Researcher: A surface that mixes greasy side chains with amides and charges is awkward to bind, since any polar group that gets buried gives up water and needs a new partner. Our site is such a surface, on a putative pre-16S rRNA nuclease from Clostridia, and the binder is a nanobody.

The target sequence is MRILGLDIGDKRIGLAVSDELGMTAQGSGTLERTNELQLDLQKLIAIIQEKGITKLVVGLPKNMNGTLGMQAQKVQDFVACLTEQCPVEVVYWDERLTTVAAHRALLEGDTSRRKRKKVVDQIAAVMILQAYLDSIK

The starting nanobody is QVQLQESGGGLVQAGGSLRLSCAASGYISSSYLMGWYRQAPGKEREFVAAITSRGSASYADSVKGRFTISRDNAKNTVYLQMNSLKPEDTAVYYCAAIHIFDNEYNYWGQGTQVTVSS

Structure prediction before any mutation:
């Protein structure tokens, strides 16, 4: 039984998976999004099924004043489509409760290539999932 | 190296049905989806359907309800059942092994022509 952490963006989805004891998050790749939502969803469903994922922890990029912006709405819409096809428990994690935004900004400031951006997204997913795992210990 | 061979294309009247097959030679890991794309003349190649190794399937909106993708893991073969065919379904259909993480690792078949007459 494992938990999957997601950093859902427009171009990429960063992935992190919990260990079997639910103690630590580890990077599990970065999925490049396509022009086809159904293909993006099917790729993610394949990962959920193969890894035996029972819960998703999804970063929710709220505005600094706590309101839901356009990006947060896109994240919620994507997850709604996912859960219609693959019923799984979802926990949204307010990214303001972690240092994800600050670390992403710092890392992206040093990173210019597409390959490095995949690493940044994966790290963001790890931070989201690890913050969640720490919150329930 | 994986090779994909399509079969089952042809000419069919609108409202008719065809079943495409795709035989894979070589090992295809669970890091791949199997699927179908199509390309009509003068248009970009577009997604049609994909299926996981566990049998979960998804479809482009334009074919949902009319097309069914299935697979036989023992035979290393993927099928596309196409019902209620329309002239706009006319295209070359490509079997694909779609890498979950990196599109540069996708494998493509040679394509099979499907023509739907009105």
């Amino acid at each position: 039984m494992r938990i999957l952490g997601l950093d859902i963006g427009d171009k990429r989805i960063g992935l992190a998976v919990s260990d079997e004891l639910g103690m630590t998050a580890q990077g599990s790749g970065t999925l490049e999004r396509t022009n086809e939502l159904q293909l993006d969803l099917q790729k993610l469903i394949a990962i959920i099924q193969e890894k035996g994922i029972t819960k998703l922890v999804v970063g929710l990029p709220k505005n600094m004043n706590g309101t839901l912006g356009m990006q947060a709405q896109k994240v919620q819409d994507f997850v709604a489509c996912l859960t219609e096809q693959c019923p799984v428990e979802v926990v949204y994690w307010d990214e303001r409760l972690t240092t994800v935004a600050a670390h992403r900004a710092l890392l992206e400031g040093d990173t210019s290539r597409r390959k490095r951006k995949k690493v940044v997204d994966q790290i963001a997913a790890v931070m989201i999932l690890q913050a969640y795992l720490d919150s329930i210990k | 190296q994986v090779q994909l061979q399509e079969s089952g294309g042809g000419l069919v009247q609108a409202g008719g049905s065809l079943r495409l097959s795709c035989a894979a030679s070589g090992y295809i890991s669970s890091s791949y989806l199997m699927g179908w794309y199509r390309q009509a003349p003068g248009k970009e190649r577009e997604f049609v359907a994909a299926i996981t190794s566990r049998g979960s399937a998804s479809y482009a909106d334009s074919v949902k309800g009319r097309f069914t993708i299935s697979r036989d893991n023992a035979k290393n073969t993927v099928y596309l059942q196409m019902n209620s065919l329309k002239p706009e379904d006319t295209a070359v259909y490509y079997c694909a092994a779609i890498h979950i993480f990196d599109n540069e690792y996708n494998y493509w078949g040679q394509g099979t022509q499907v023509t739907v007459s009105s």

Modeller: The site is mainly a helix, from about Q38 to E50 of the target, and the strands beside it. Numbering runs sequentially along each chain and follows no antibody scheme. All structures and binding effects here are computed, not measured.

Researcher: The first step is T52K. In the binder's CDR2, T52 rests against target Q42 and A46 and hydrogen-bonds to Q49. Does the change help, hurt or do nothing?

Modeller: It is predicted to hurt badly, and no reliable binding pose emerges. A long, charged lysine probably fits poorly so close to the helix.

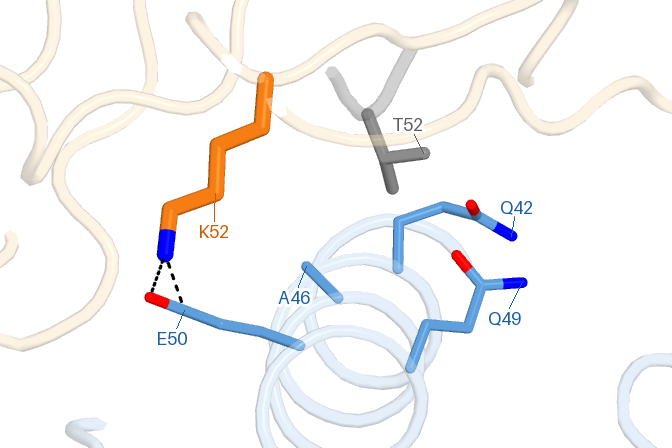
T52K near target Q42, A46, Q49 and E50, with the old side chain gray, the new one orange and target residues blue. Only one of the repeated predictions is pictured each time, with dashes for its possible hydrogen bonds; the text counts only contacts that most of the models share.

Researcher: Take R54D/Y59L/E104L. Binder R54 lies against target Q49, Y59 grazes Q38, and E104 forms a salt bridge with R114. Might this variant bind more poorly?

Modeller: Yes, far poorer binding is expected, with no trustworthy pose. Aspartate near target E50 could be repelled, but the three changes can't be separated.

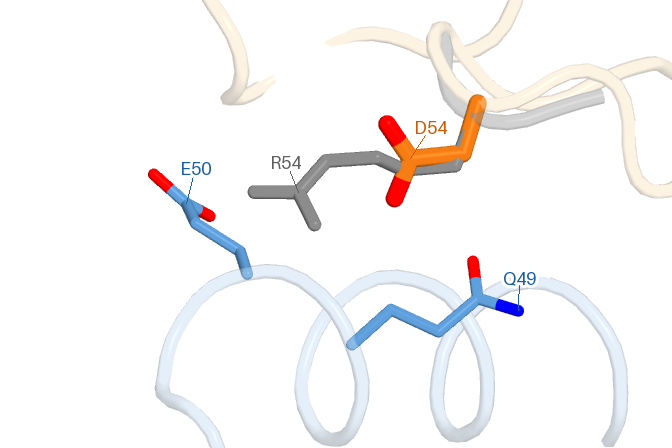
R54D beside target Q49 and E50.

Researcher: L33, in CDR1, packs against target Q42 and K43. What's the verdict on L33R?

Modeller: Unfavorable: much weaker predicted binding, and the placement becomes uncertain. Arginine likely brings too much length and a positive charge next to K43.

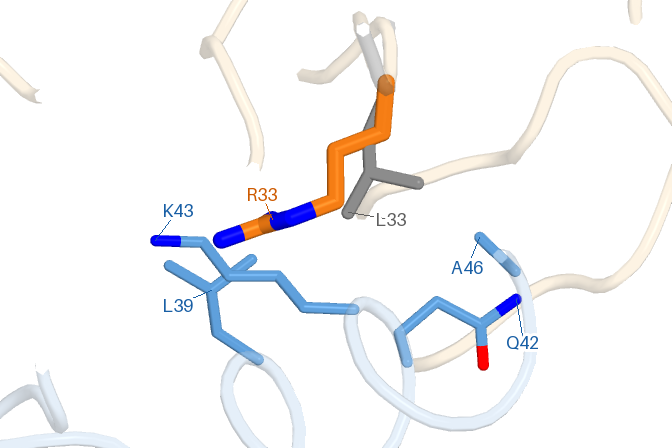
L33R, laid onto the earlier design's pose, with target L39, Q42, K43 and A46.

Researcher: E104D shortens the CDR3 residue that pairs with target R114. Is that an improvement or a regression?

Modeller: A predicted improvement, so it becomes the working design. D104 has no lasting target contact, but binder N103 gains hydrogen bonds with target E32 and the backbone of R33. Giving up the salt bridge may let the loop settle better against that stretch.

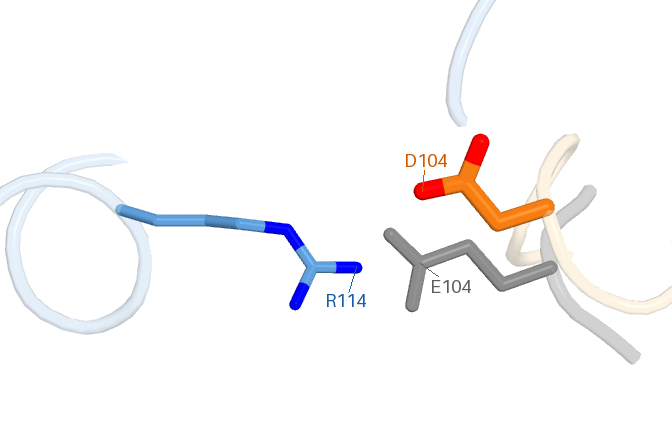
E104D with target R114.

Researcher: L33A trims the leucine lying against target Q42 and K43. How do you rate it?

Modeller: It hurts severely in the prediction, leaving no convincing pose. Alanine presumably leaves a gap. Together with the arginine result, this suggests a need for a medium-sized nonpolar group against the carbon stems of those target side chains.

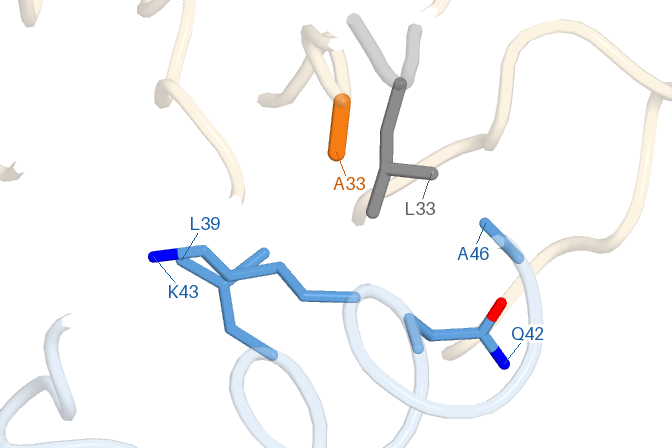
L33A with target L39, Q42, K43 and A46.

Researcher: T52N puts an amide where threonine meets target Q42, A46 and Q49. Should we expect poorer binding?

Modeller: No, it should bind better, and it joins E104D in the working design. N52 hydrogen-bonds to both Q42 and Q49 while staying against A46, and binder R54 gains a salt bridge with target E50. A compact amide that both donates and accepts seems well suited to linking the glutamines.

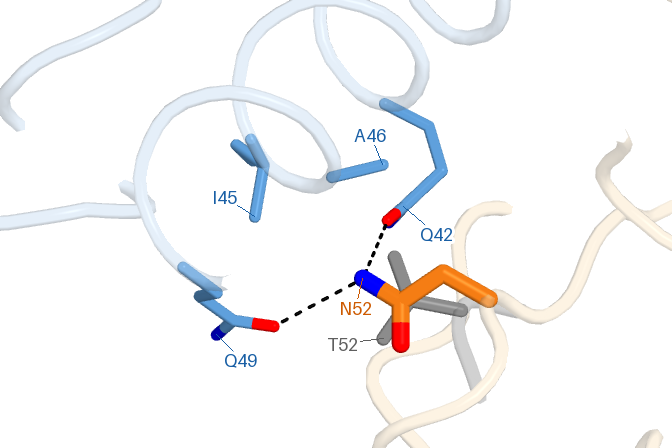
T52N with target Q42, I45, A46 and Q49.

Researcher: N52R replaces that link between target Q42 and Q49 with arginine. Your verdict?

Modeller: Unfavorable, with far weaker binding predicted. R52 still touches Q42 and A46 and bonds to Q49, but its hydrogen bond to Q42 is gone, as is the R54 bridge to target E50. Binder S56 gains a backbone bond to Q42, apparently too little to offset the added length and charge.

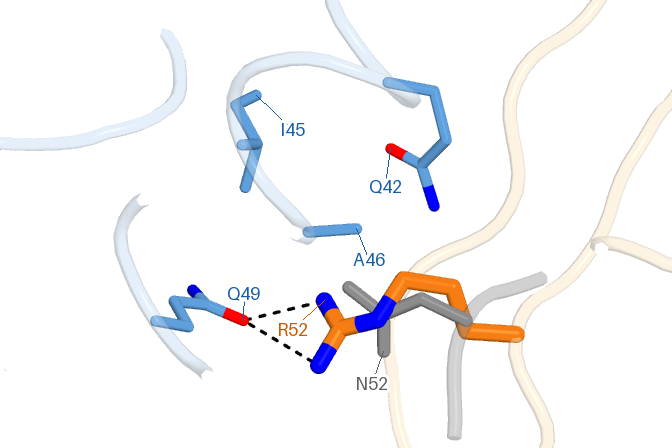
N52R with target Q42, I45, A46 and Q49.

Researcher: Binder R54 rests on target Q49 and pairs with E50. Is R54Y a gain or a loss against the working design?

Modeller: Neither; it is predicted to perform on par, so R54 stays. Tyrosine lies against Q49 and E50 and hydrogen-bonds to E50, which plausibly makes up for the salt bridge.

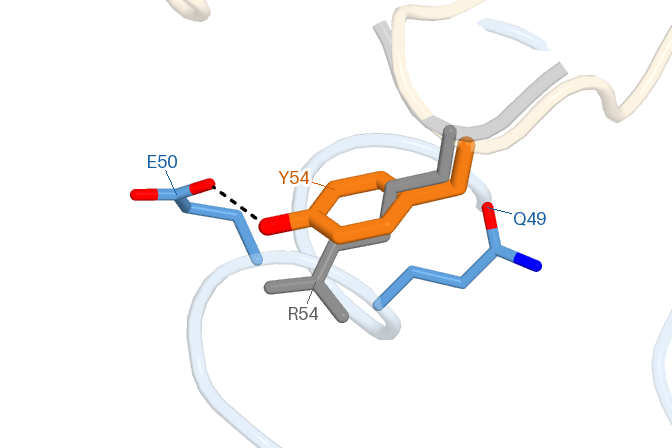
R54Y with target Q49 and E50.

Researcher: Rate L33S/S56Y/I98Y. Binder L33 contacts target Q42 and K43, S56 hydrogen-bonds to Q42, and I98 in CDR3 packs against L39.

Modeller: The set is predicted to hurt heavily, and yields no dependable pose. Losing L33 could be enough, given the alanine result, so this says little about either tyrosine.

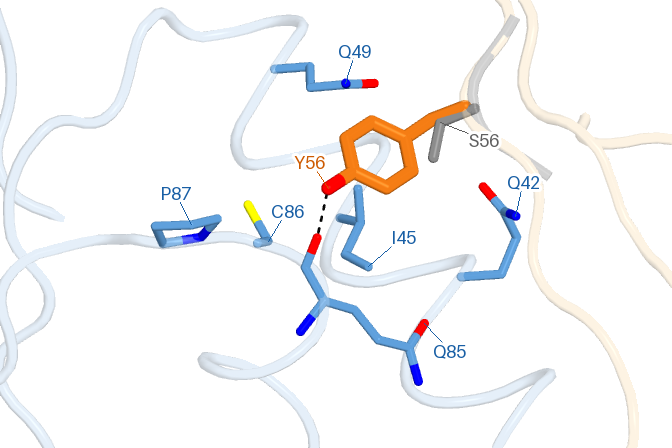
S56Y with target Q42, I45, Q49, Q85, C86 and P87.

Researcher: Next is S30H/N52M/F101H. Binder S30 brushes target E50, and N52 links Q42 and Q49. F101 sits against L15, G29 and I47, and bonds backbone to backbone with E32. Might binding suffer?

Modeller: Yes, it is expected to fall sharply, and the complex can't be placed with confidence. Methionine lacks asparagine's amide, and histidine is more polar than phenylalanine for a greasy patch. Either could be responsible, and S30H isn't cleared.

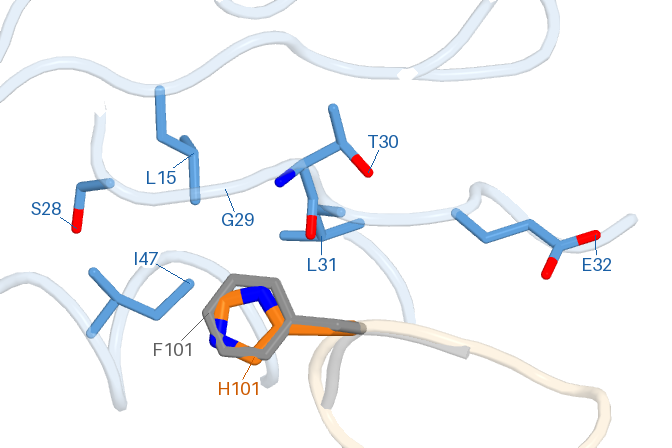
F101H with target L15, S28, G29, T30, L31, E32 and I47.

Researcher: I100, in CDR3, leans on target K43 and I47. What's the verdict on I100V?

Modeller: Indifferent: no real change is predicted, and I100 is kept. Valine reaches the same residues, so a slightly smaller branched hydrocarbon seems sufficient.

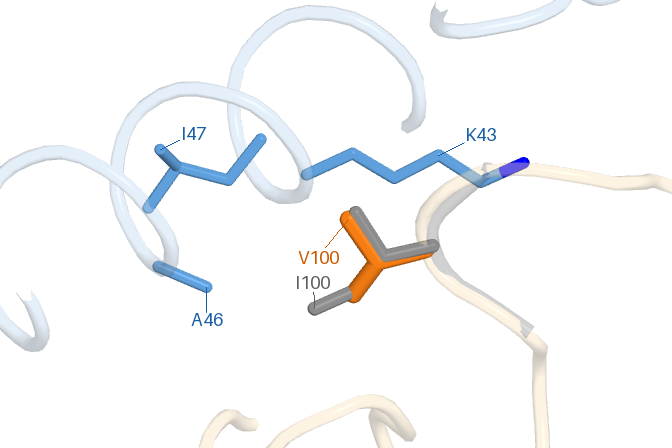
I100V with target K43, A46 and I47.

Researcher: Consider S31D/N52T/I100V. Binder S31 has no regular target contact, N52 bonds to target Q42 and Q49, and I100 meets K43 and I47. Improvement or regression?

Modeller: A predicted regression. D31 makes no lasting contact, and V100 packs as before. T52 loses the hydrogen bond to Q42, and binder R54 loses its bridge to E50. Undoing T52N is the likeliest cause, though S31D may contribute.

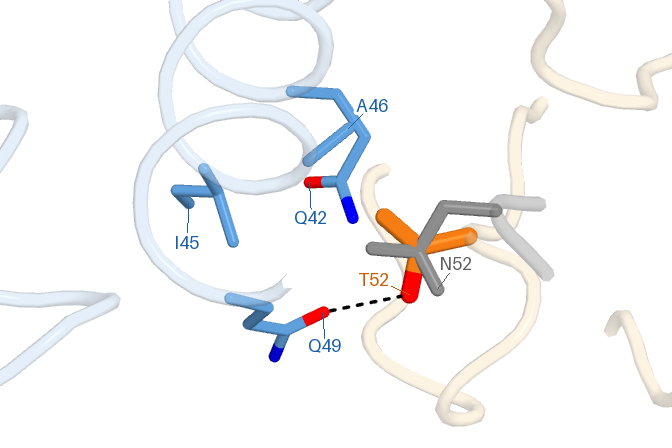
N52T with target Q42, I45, A46 and Q49.

Researcher: How do you rate S58K/Y59D/D102Q? Binder S58 touches target Q38 and hydrogen-bonds to Q42, while Y59 skims Q38. D102 pairs with K118 but sits near the like-charged E32.

Modeller: They hurt greatly in the prediction. K58 still touches Q42 but now bonds to target Q85, and D59 and Q102 make only glancing contacts. Binder N52 and S56 lose their previous hydrogen bonds to Q42, though S56 gains one involving backbone. The R54 salt bridge goes, and binder D104 ends up near target E32. Disruption around Q42 may matter most, but no single change can be blamed.

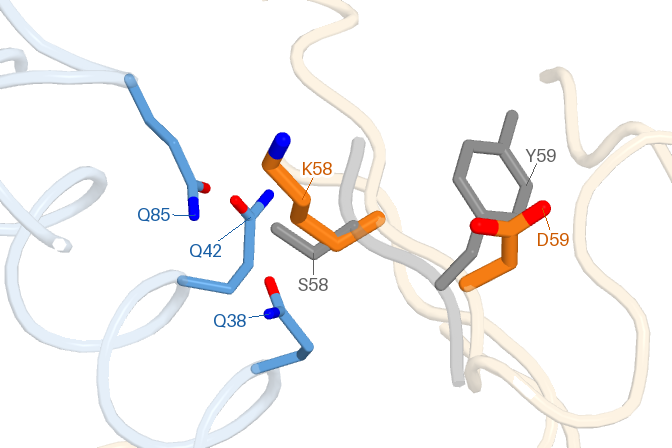
S58K and Y59D with target Q38, Q42 and Q85.

Researcher: In N52T/S53W/D102N, the old binder residues are N52 between target Q42 and Q49, S53 just reaching E50, and D102 between K118 and E32. Would you expect poorer binding?

Modeller: Yes, poorer binding is expected. T52 keeps A46 and Q49 but loses Q42, W53 finds no stable partner, and the R54 bridge disappears. N102 hydrogen-bonds to target R114, and binder F101 gains a backbone bond to K118. Reverting position 52 is again a plausible cause, though not an isolated one.

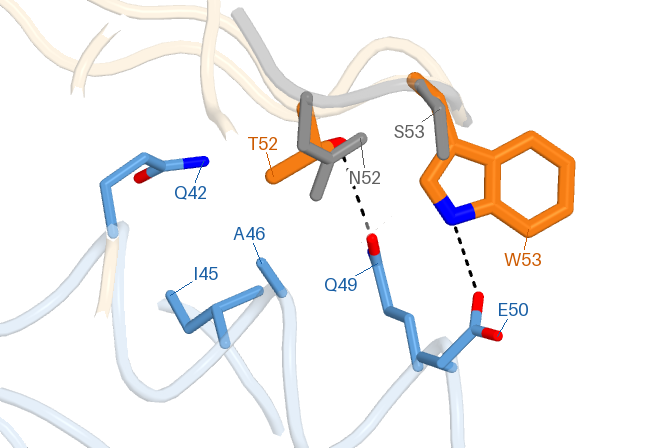
N52T and S53W with target Q42, I45, A46, Q49 and E50.

Researcher: I100D puts an acid where isoleucine contacts target K43 and I47. What's the verdict?

Modeller: Unfavorable: predicted binding is much weaker, with no credible pose. A nearby lysine might seem to invite an acid, but valine's tolerance suggests this contact is hydrophobic. Burying a carboxylate against I47 would be costly.

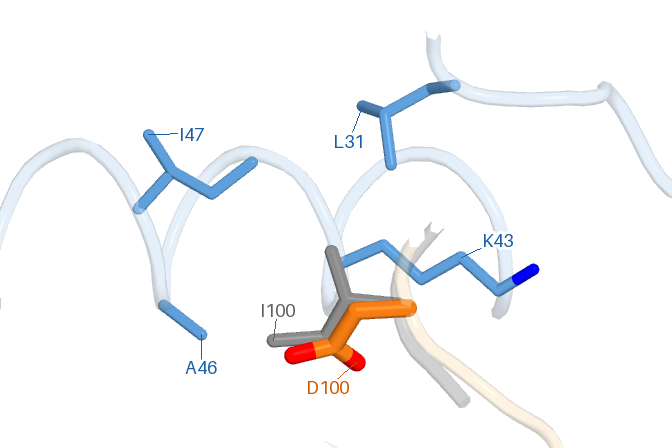
I100D with target L31, K43, A46 and I47.

Researcher: N52F swaps the amide serving target Q42 and Q49 for a ring. Better or worse than the working design?

Modeller: Far worse by prediction, and no pose is well supported. Phenylalanine can't make those hydrogen bonds and, like lysine and arginine, is probably too large.

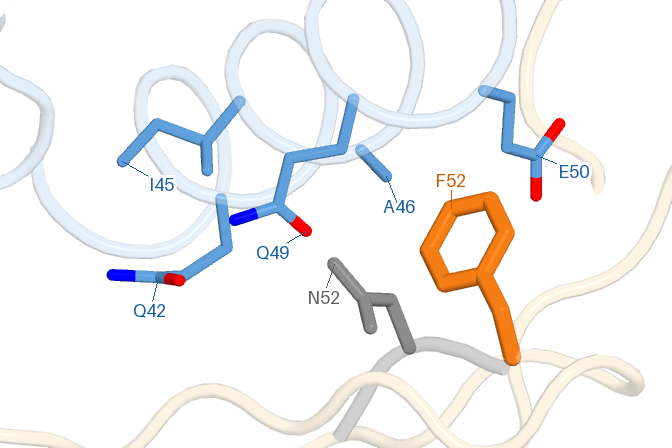
N52F with target Q42, I45, A46, Q49 and E50.

Researcher: Rate S53I/S56Y/Y59N. Binder S53 and Y59 lightly touch target E50 and Q38 respectively, and S56 hydrogen-bonds to Q42.

Modeller: The combination is predicted to hurt a great deal. I53 has no persistent contact, and N59 only brushes Q38. Y56 packs against target Q42 and I45 and bonds to Q85, and both it and binder A50 make backbone bonds to Q42. But N52 loses its Q42 bond and its A46 contact, and S58 leaves Q38. The tyrosine may gain contacts by displacing more valuable ones, though it isn't tested alone.

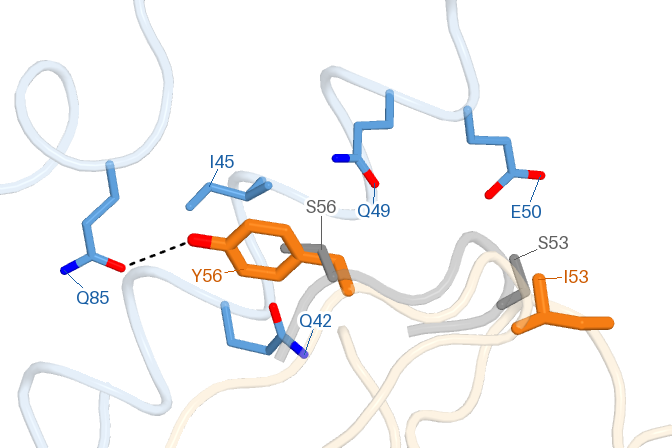
S56Y and S53I with target Q42, I45, Q49, E50 and Q85.

Researcher: Now R54Y/D102N/Y105E. Binder R54 meets target Q49 and E50, D102 pairs with K118 close to E32, and Y105 has no consistent target contact. Might this bind more poorly?

Modeller: No, it should bind better, and it becomes the working design. Y54 lies against Q49 and E50 and hydrogen-bonds to E50. N102 hydrogen-bonds to K118 without placing a negative charge near E32, while E105 has no regular partner. R54Y alone is neutral, so relieving that repulsion is an attractive explanation, but Y105E or the combination could also be responsible.

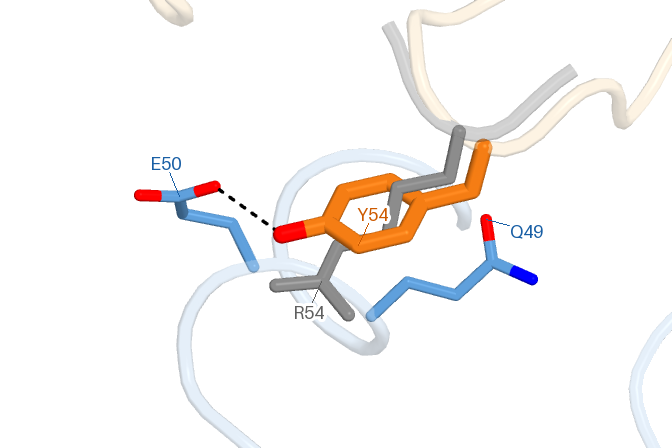
R54Y with target Q49 and E50.

Researcher: Which design is best overall?

Modeller: That one, carrying T52N/R54Y/D102N/E104D/Y105E. It is predicted to bind far better than the start, with a confidently modelled interface.

Its sequence is QVQLQESGGGLVQAGGSLRLSCAASGYISSSYLMGWYRQAPGKEREFVAAINSYGSASYADSVKGRFTISRDNAKNTVYLQMNSLKPEDTAVYYCAAIHIFNNDENYWGQGTQVTVSS

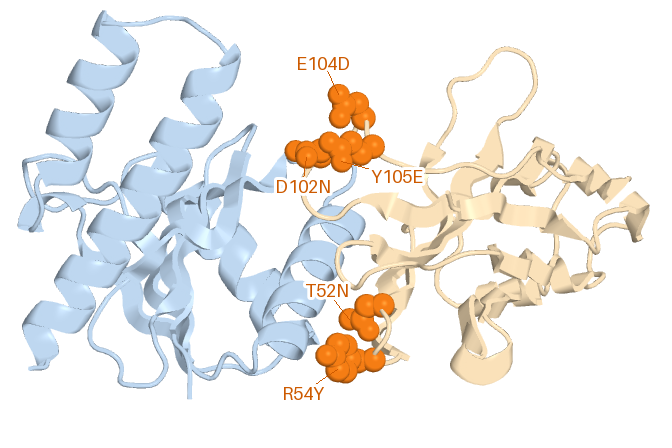
The whole final complex, with the target pale blue, the binder pale orange and side chains that differ from the start as orange spheres.

Researcher: So what does this target want from a binder?

Modeller: The predictions favor a close fit along the helix, centered on target Q42. Binder position 52 does best with a compact amide linking Q42 and Q49, with serines at 56 and 58 also bonding to Q42. Position 33 favors leucine against Q42 and K43, and position 100 a branched hydrocarbon against K43 and I47. Arginine or tyrosine at 54 can serve E50.

In the modelled complex, binder F47 and I98 cover target L39, and F101 fills the patch around L15, L31 and I47, though none is tested alone. F101 and N103 also hydrogen-bond along target E32 and R33, and a neutral amide at 102 appears to suit the spot between E32 and K118.

The predictions argue against long or bulky side chains at 52, shrinking or charging 33, an acid at 100, and sets of changes that disturb the bonds to Q42. They give little reason to protect a salt bridge for its own sake, since the best design does without those once made by binder positions 54, 102 and 104.